Scientist: The target is an SCP2 sterol-binding domain-containing protein from Myxococcota.

Target sequence: MSDVPETPKDFFTQYIPSRFEAMKSAFAGKTSAGSMVFRVSGAGEWTLTLEAGELVVSEGQKDDVIIQVTVSEDDFTPIFVQAALQQEDEPIKPEQQVMAFKAITVDEERAKLVRGIAGSVAFVVSDDEKVHKLVITPGAAKPNLDAPDCRLECSMNDFLDMQTGKQNPMQLAMGGKIKIVGNAQIPMALSGVFV

Starting minibinder: MSVREKFEELLDYVGPDDENKKTLMEIFFSYMKKTMKKSEELLEKFEERFDEFTEEVKSSGKSKEEAKDDLVDFLMDFTKNEIHPYLDNQ

Here is the predicted structure of the unmutated complex.
């Protein structure tokens, strides 16, 4: 039976912490250099940090943001819930980190590099006849949701491979599985920091 | 020959199939070099391993597509295994 909740609140406040517990030993003693913010338009926003090896989830945004992730309420389920359902069938190995946890595990130097990246990147993800969008904005700058500086166009399967840590944008782009439209420096800098 | 020049020479040899892919590789290398400049030891280690990698690629008989994939893997592995641990220990 799947325990993946379908509401954003339960997903970020219950499910994500339970997934973190399965990987907790990989983060022993770590305290994040900043936070990661998830926004679901129309439903809310949640901030993730590490405090002495423990995941802390709070409502709203903190000031020390490294990465902001924004998705519409309609795109939440196909992007987050479907990825989680696929991951439940795969054991988590110590060397694997889901993308959601990589941003809060970087050191202060890499966090500073990420905060210096200007612009927003949209993943434009195709699933049969439907297209879904997730926008990533480094640092605390206002997300550019309507006209992101770069679009990463890919299939849902390739997006899930990246989100689960099986591939990163550089690997997918060089394999021809991601089409990069716009300022490629943004996603490439992010790939270099999180690889 | 500088590390940048060695990288550009090998990149030309493996011949990415379009300019967009070549530009992506150059952007990624620029990220690596920006960090490697902070440590003479790290830069020297990269240069030694990159020289060995280049010799293996040119002597292997591999197709250019295989060599290109190997180059991507080399850069990513060095970043993960050498650059990021260096940053973690600052």

Colleague: The structures and the effect of each edit are inferred from computational predictions, not measured.

Scientist: What does Tyr31Phe do in the binder's helix 2?

Colleague: It comes out behind in the prediction, so the starting design remains the reference, our best so far. The edit keeps the aromatic ring and removes its hydroxyl. Neither version docks reliably, so contacts cannot explain the loss.

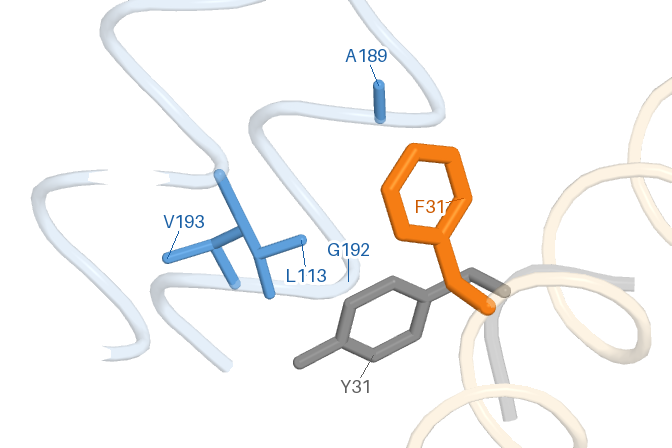
Binder edit Tyr31Phe, with the old side chain gray, the new one orange, and target Leu113, Ala189, Gly192 and Val193 blue. Only one of the repeated predictions is pictured each time, with dashes for its possible hydrogen bonds; a bond that most other predictions lack is treated as absent in the text.

Scientist: And Asp73Asn, in helix 4?

Colleague: Predicted affinity is about level, and the reference keeps Asp73. Trading the negative charge for a similarly sized amide leaves the binder's placement uncertain.

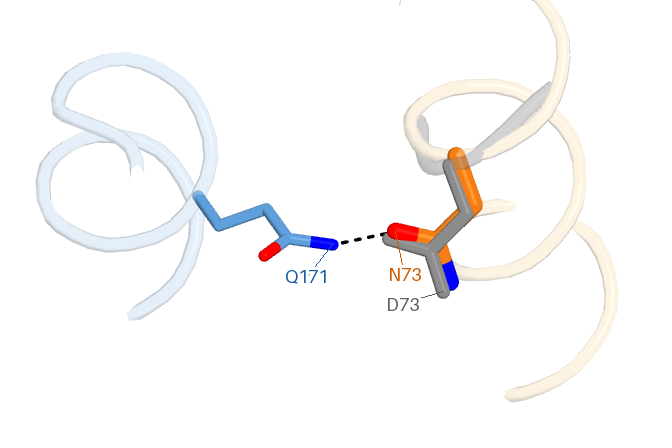
Binder edit Asp73Asn beside target Gln171.

Scientist: How does Phe28Thr fare in helix 2?

Colleague: It underperforms in silico and is dropped. A large hydrophobic ring becomes a small polar group, but neither model is settled enough to identify a lost contact.

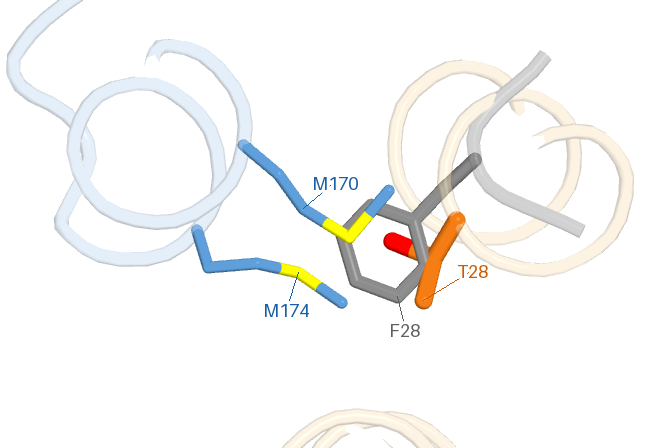
Phe28Thr near target Met170 and Met174, with the old binder overlaid on the new pose.

Scientist: What about Asp88Gln, near the end of helix 4?

Colleague: That is a predicted loss, so Asp88 stays. Glutamine is longer and uncharged, but with no dependable pose for either design, the cause is unclear.

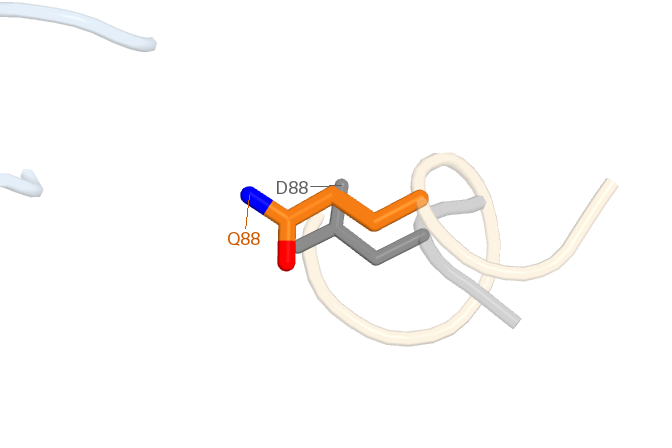
Asp88Gln, with the old binder overlaid on the new pose and no target residue near enough to draw.

Scientist: Suppose Tyr31Gln in helix 2 is paired with Leu87Met in helix 4?

Colleague: Predicted affinity is lower, and neither is kept. One replaces a ring with an amide, the other a branched hydrophobic chain with a more flexible one. Docking remains uncertain, and their effects cannot be separated.

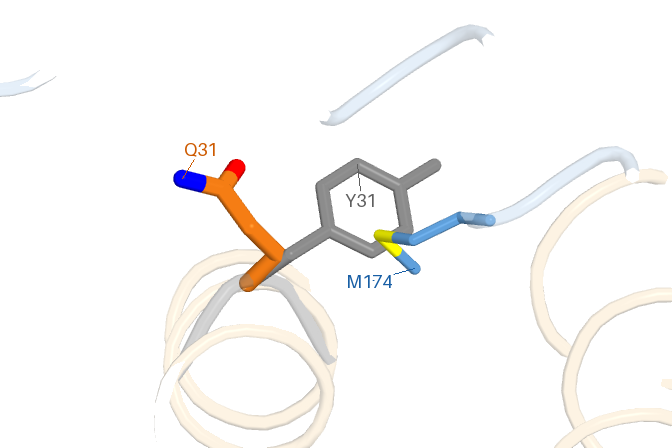
Tyr31Gln near target Met174, with the old binder overlaid on the new pose.

Scientist: And Ile27Gly with Lys38His, both in helix 2?

Colleague: The prediction is essentially a tie, so the reference stands. This variant can be placed on the target, but Gly27, with no side chain, only grazes target Met188, and His38 finds no consistent partner.

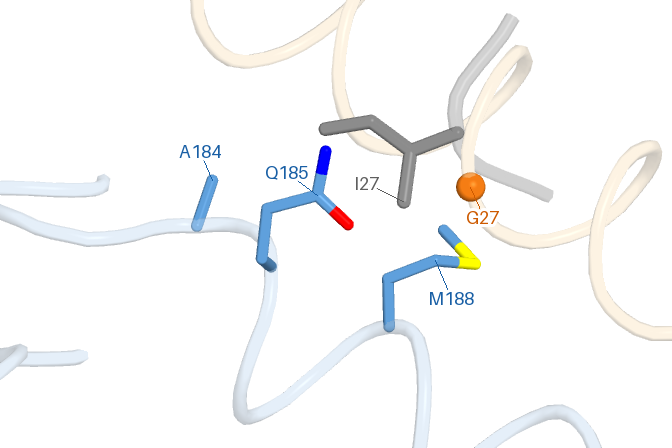
Binder edit Ile27Gly beside target Ala184, Gln185 and Met188.

Scientist: What happens with Lys80Val in helix 4?

Colleague: It is predicted to impair binding and is discarded. Valine generally suits helices less well than lysine, which might matter, but there are no trustworthy contacts to compare.

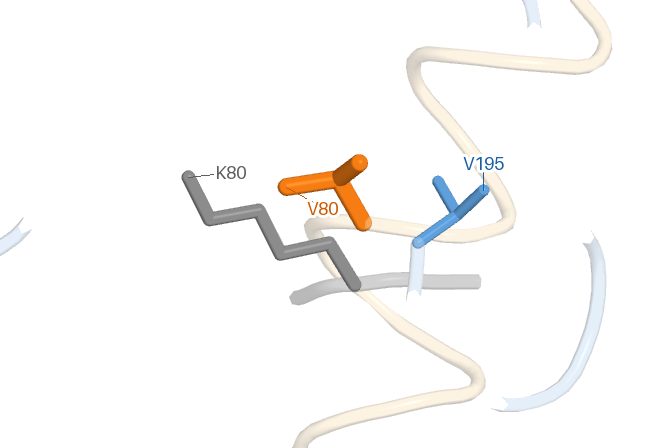
Binder edit Lys80Val beside target Val195.

Scientist: How about Ile27Arg?

Colleague: It comes out behind in the prediction, leaving Ile27 in place. A long, charged side chain replaces a hydrophobic one on helix 2. Neither design settles on the target, so the reason stays open.

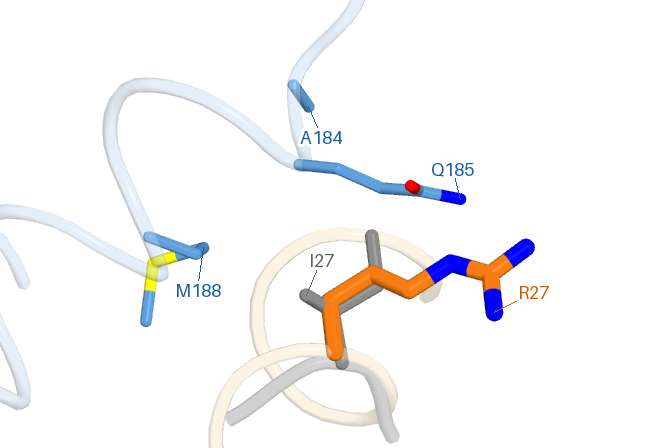
Binder edit Ile27Arg beside target Ala184, Gln185 and Met188.

Scientist: What does Met76Gln do in helix 4?

Colleague: It is predicted to improve binding and becomes the reference. Where the starting design has no clear placement, Gln76 hydrogen-bonds to target Asn168 and rests against target Val195. Glutamine has roughly methionine's reach but ends in an amide, so it may help fix the helix's position by pairing with a polar neighbor.

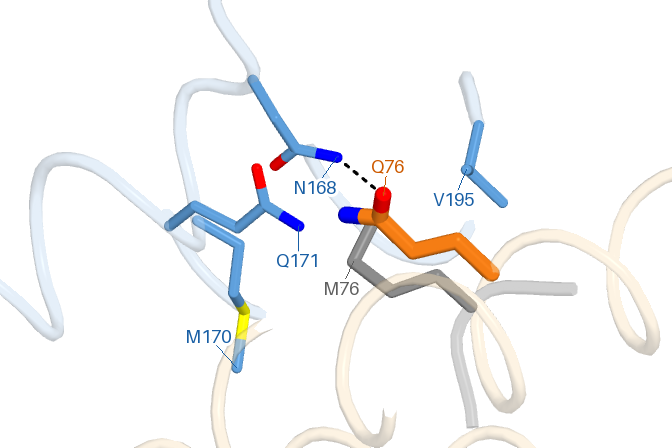
Binder edit Met76Gln among target Asn168, Met170, Gln171 and Val195.

Scientist: And Leu24Ile, in helix 2?

Colleague: Predicted affinity is far lower, so Leu24 stays. Leucine nestles against target Ile180 and Met188, whereas the isoleucine variant loses its defined pose. Both are hydrophobic and equal in size, which suggests that shape matters: branching nearer the backbone may spoil the fit.

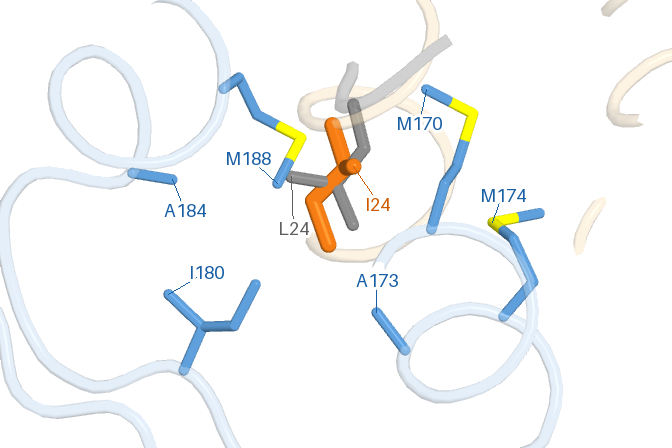
Binder edit Leu24Ile among target residues including Met174, Ile180 and Met188.

Scientist: How do Lys21Asn in helix 2 and Asp69Asn in helix 4 fare together?

Colleague: They outperform the reference in silico, and both carry forward. Their own contacts persist: Asn21 lies against target Met174 and hydrogen-bonds to its backbone, while Asn69 touches target Gln171 and bonds to it through the binder's backbone. Elsewhere, binder Tyr31 gains a hydrogen bond to the backbone of target Val193, and binder Asp88 loses its salt bridge to target Arg110. Neutral amides may suit the uncharged methionine and glutamine better, but neither edit can be credited alone.

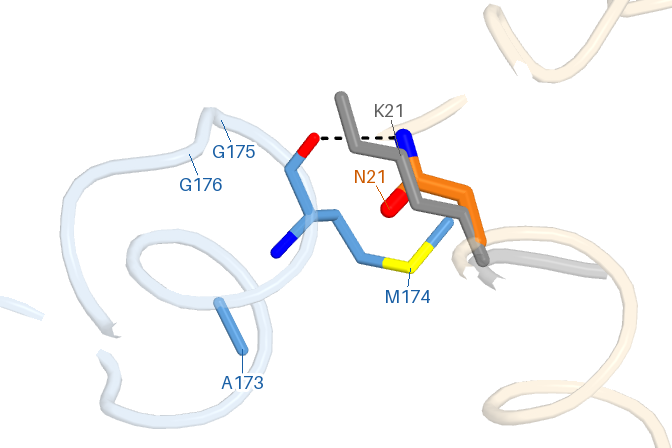
Binder edit Lys21Asn beside target Ala173, Met174, Gly175 and Gly176.

Scientist: What about Leu24Phe with Lys80Arg?

Colleague: The pair gives a predicted loss and is set aside. Phe24 still meets target Met188 but exchanges target Ile180 for Met170. Arg80, like lysine, only brushes target Val195. The loss comes despite new salt bridges from binder Lys38 and Asp88 to target Glu109 and Arg110, respectively, and new packing of binder Gln76 against target Met170. The ring may fit leucine's site poorly, though this trial does not isolate it.

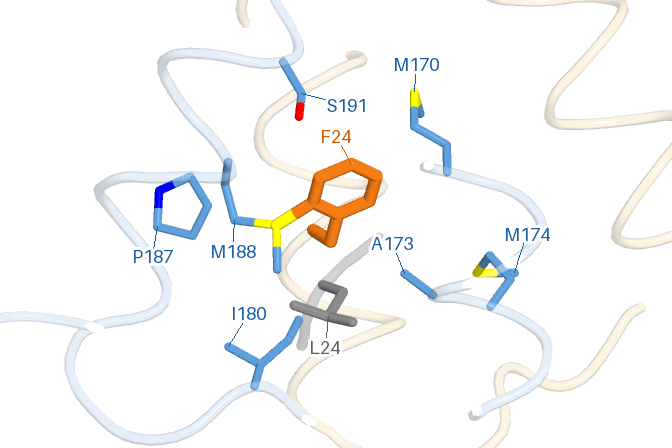
Binder edit Leu24Phe among target residues including Met170, Ile180 and Met188.

Scientist: What does Tyr31Phe do on the current reference?

Colleague: Here it comes out ahead in the prediction and is kept. Removing the hydroxyl ends hydrogen bonds to the backbones of target Gly192 and Val193, but the ring still lies against both. Binder Phe28 gains contact with target Ser191, binder Asp88 regains its salt bridge to target Arg110, and binder His84 loses its packing against target Val193. The ring seems to matter more than those hydrogen bonds. Since the same edit falls behind in the starting design, its benefit may depend on an already established pose.

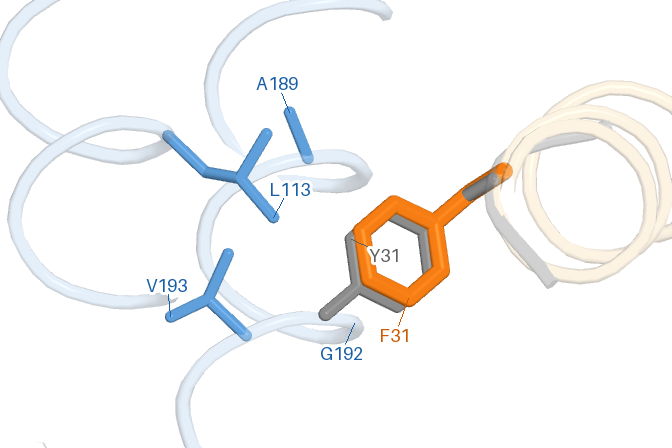
Binder edit Tyr31Phe beside target Leu113, Ala189, Gly192 and Val193.

Scientist: And Lys68Met with Asp88Lys, both in helix 4?

Colleague: Predicted affinity is higher, and both join the reference. Lys68 hardly reaches target Met174, while Met68 settles against it, a natural hydrophobic pairing. Lys88 gives up the salt bridge to target Arg110 but stays against target Asp107, removing a close approach of two negative charges. Binder Lys80 now presses against target Val195, and binder Leu87 leaves target Arg110. Better packing, less repulsion or both could explain the gain.

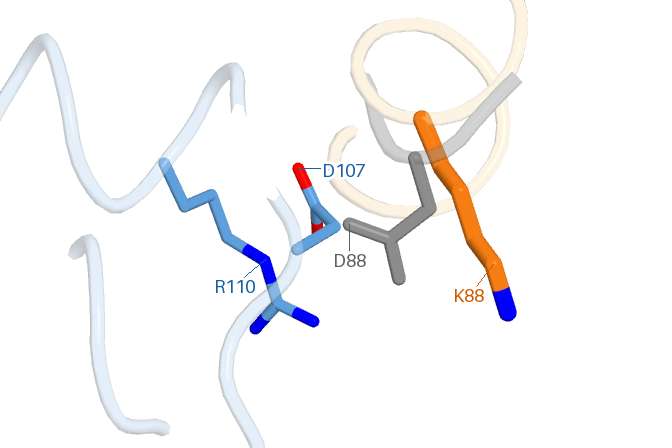
Binder edit Asp88Lys beside target Asp107 and Arg110.

Scientist: How do Leu24Glu and Phe31Arg fare in helix 2?

Colleague: They bring a large predicted loss, and neither is kept. In the reference, Leu24 contacts target Met174, Ile180 and Met188, and Phe31 covers target Gly192 and Val193. The variant no longer docks reliably. Burying charges against these nonpolar surfaces is probably costly, though either edit could dominate.

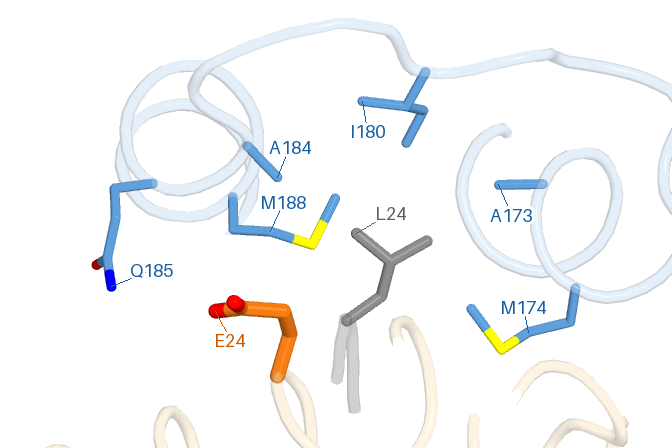
Leu24Glu near target residues including Met174, Ile180 and Met188, with the variant overlaid on the earlier design's pose.

Scientist: Which design is best overall?

Colleague: The one carrying Lys21Asn, Tyr31Phe, Lys68Met, Asp69Asn, Met76Gln and Asp88Lys. It comes out far ahead of the start in the prediction, with a confidently modelled interface.

Final sequence: MSVREKFEELLDYVGPDDENNKTLMEIFFSFMKKTMKKSEELLEKFEERFDEFTEEVKSSGKSKEEAMNDLVDFLQDFTKNEIHPYLKNQ

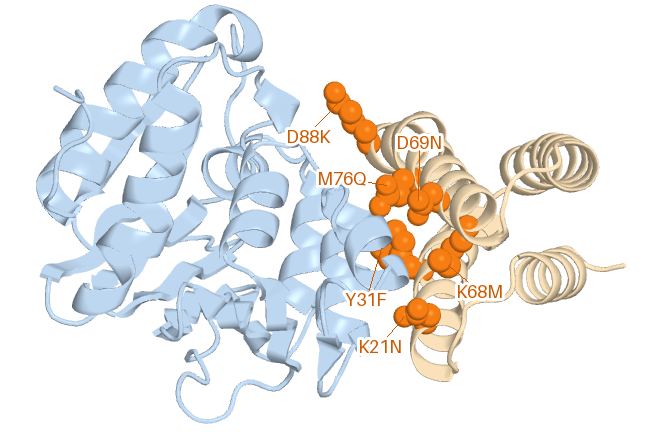
The whole final complex, with the target pale blue, the binder pale orange and side chains that differ from the start as orange spheres.

Scientist: So what does this target want from a binder?

Colleague: The predictions favor two helices covering a methionine-rich surface. On binder helix 2, that means leucine at 24 against target Met174, Ile180 and Met188, and phenylalanine at 31 over target Gly192 and Val193. The binder's hydrophobic Met25, Ile27 and Phe28 extend that cover.

On helix 4, they favor glutamine at 76, bonding to target Asn168. In the model, binder Val72 adds packing against target Met170, Asp73 bonds to target Gln171, and His84 bonds to target Arg110 and the backbone of target Gly192 and Val193. Neutral amides at binder positions 21 and 69 are favored as a pair, as are methionine at 68 and lysine at 88.

The predictions argue against isoleucine at 24, possibly against a bulky ring there, and against charging 24 and 31 together. Extra salt bridges do not guarantee a predicted gain, so preserve the hydrophobic fit first.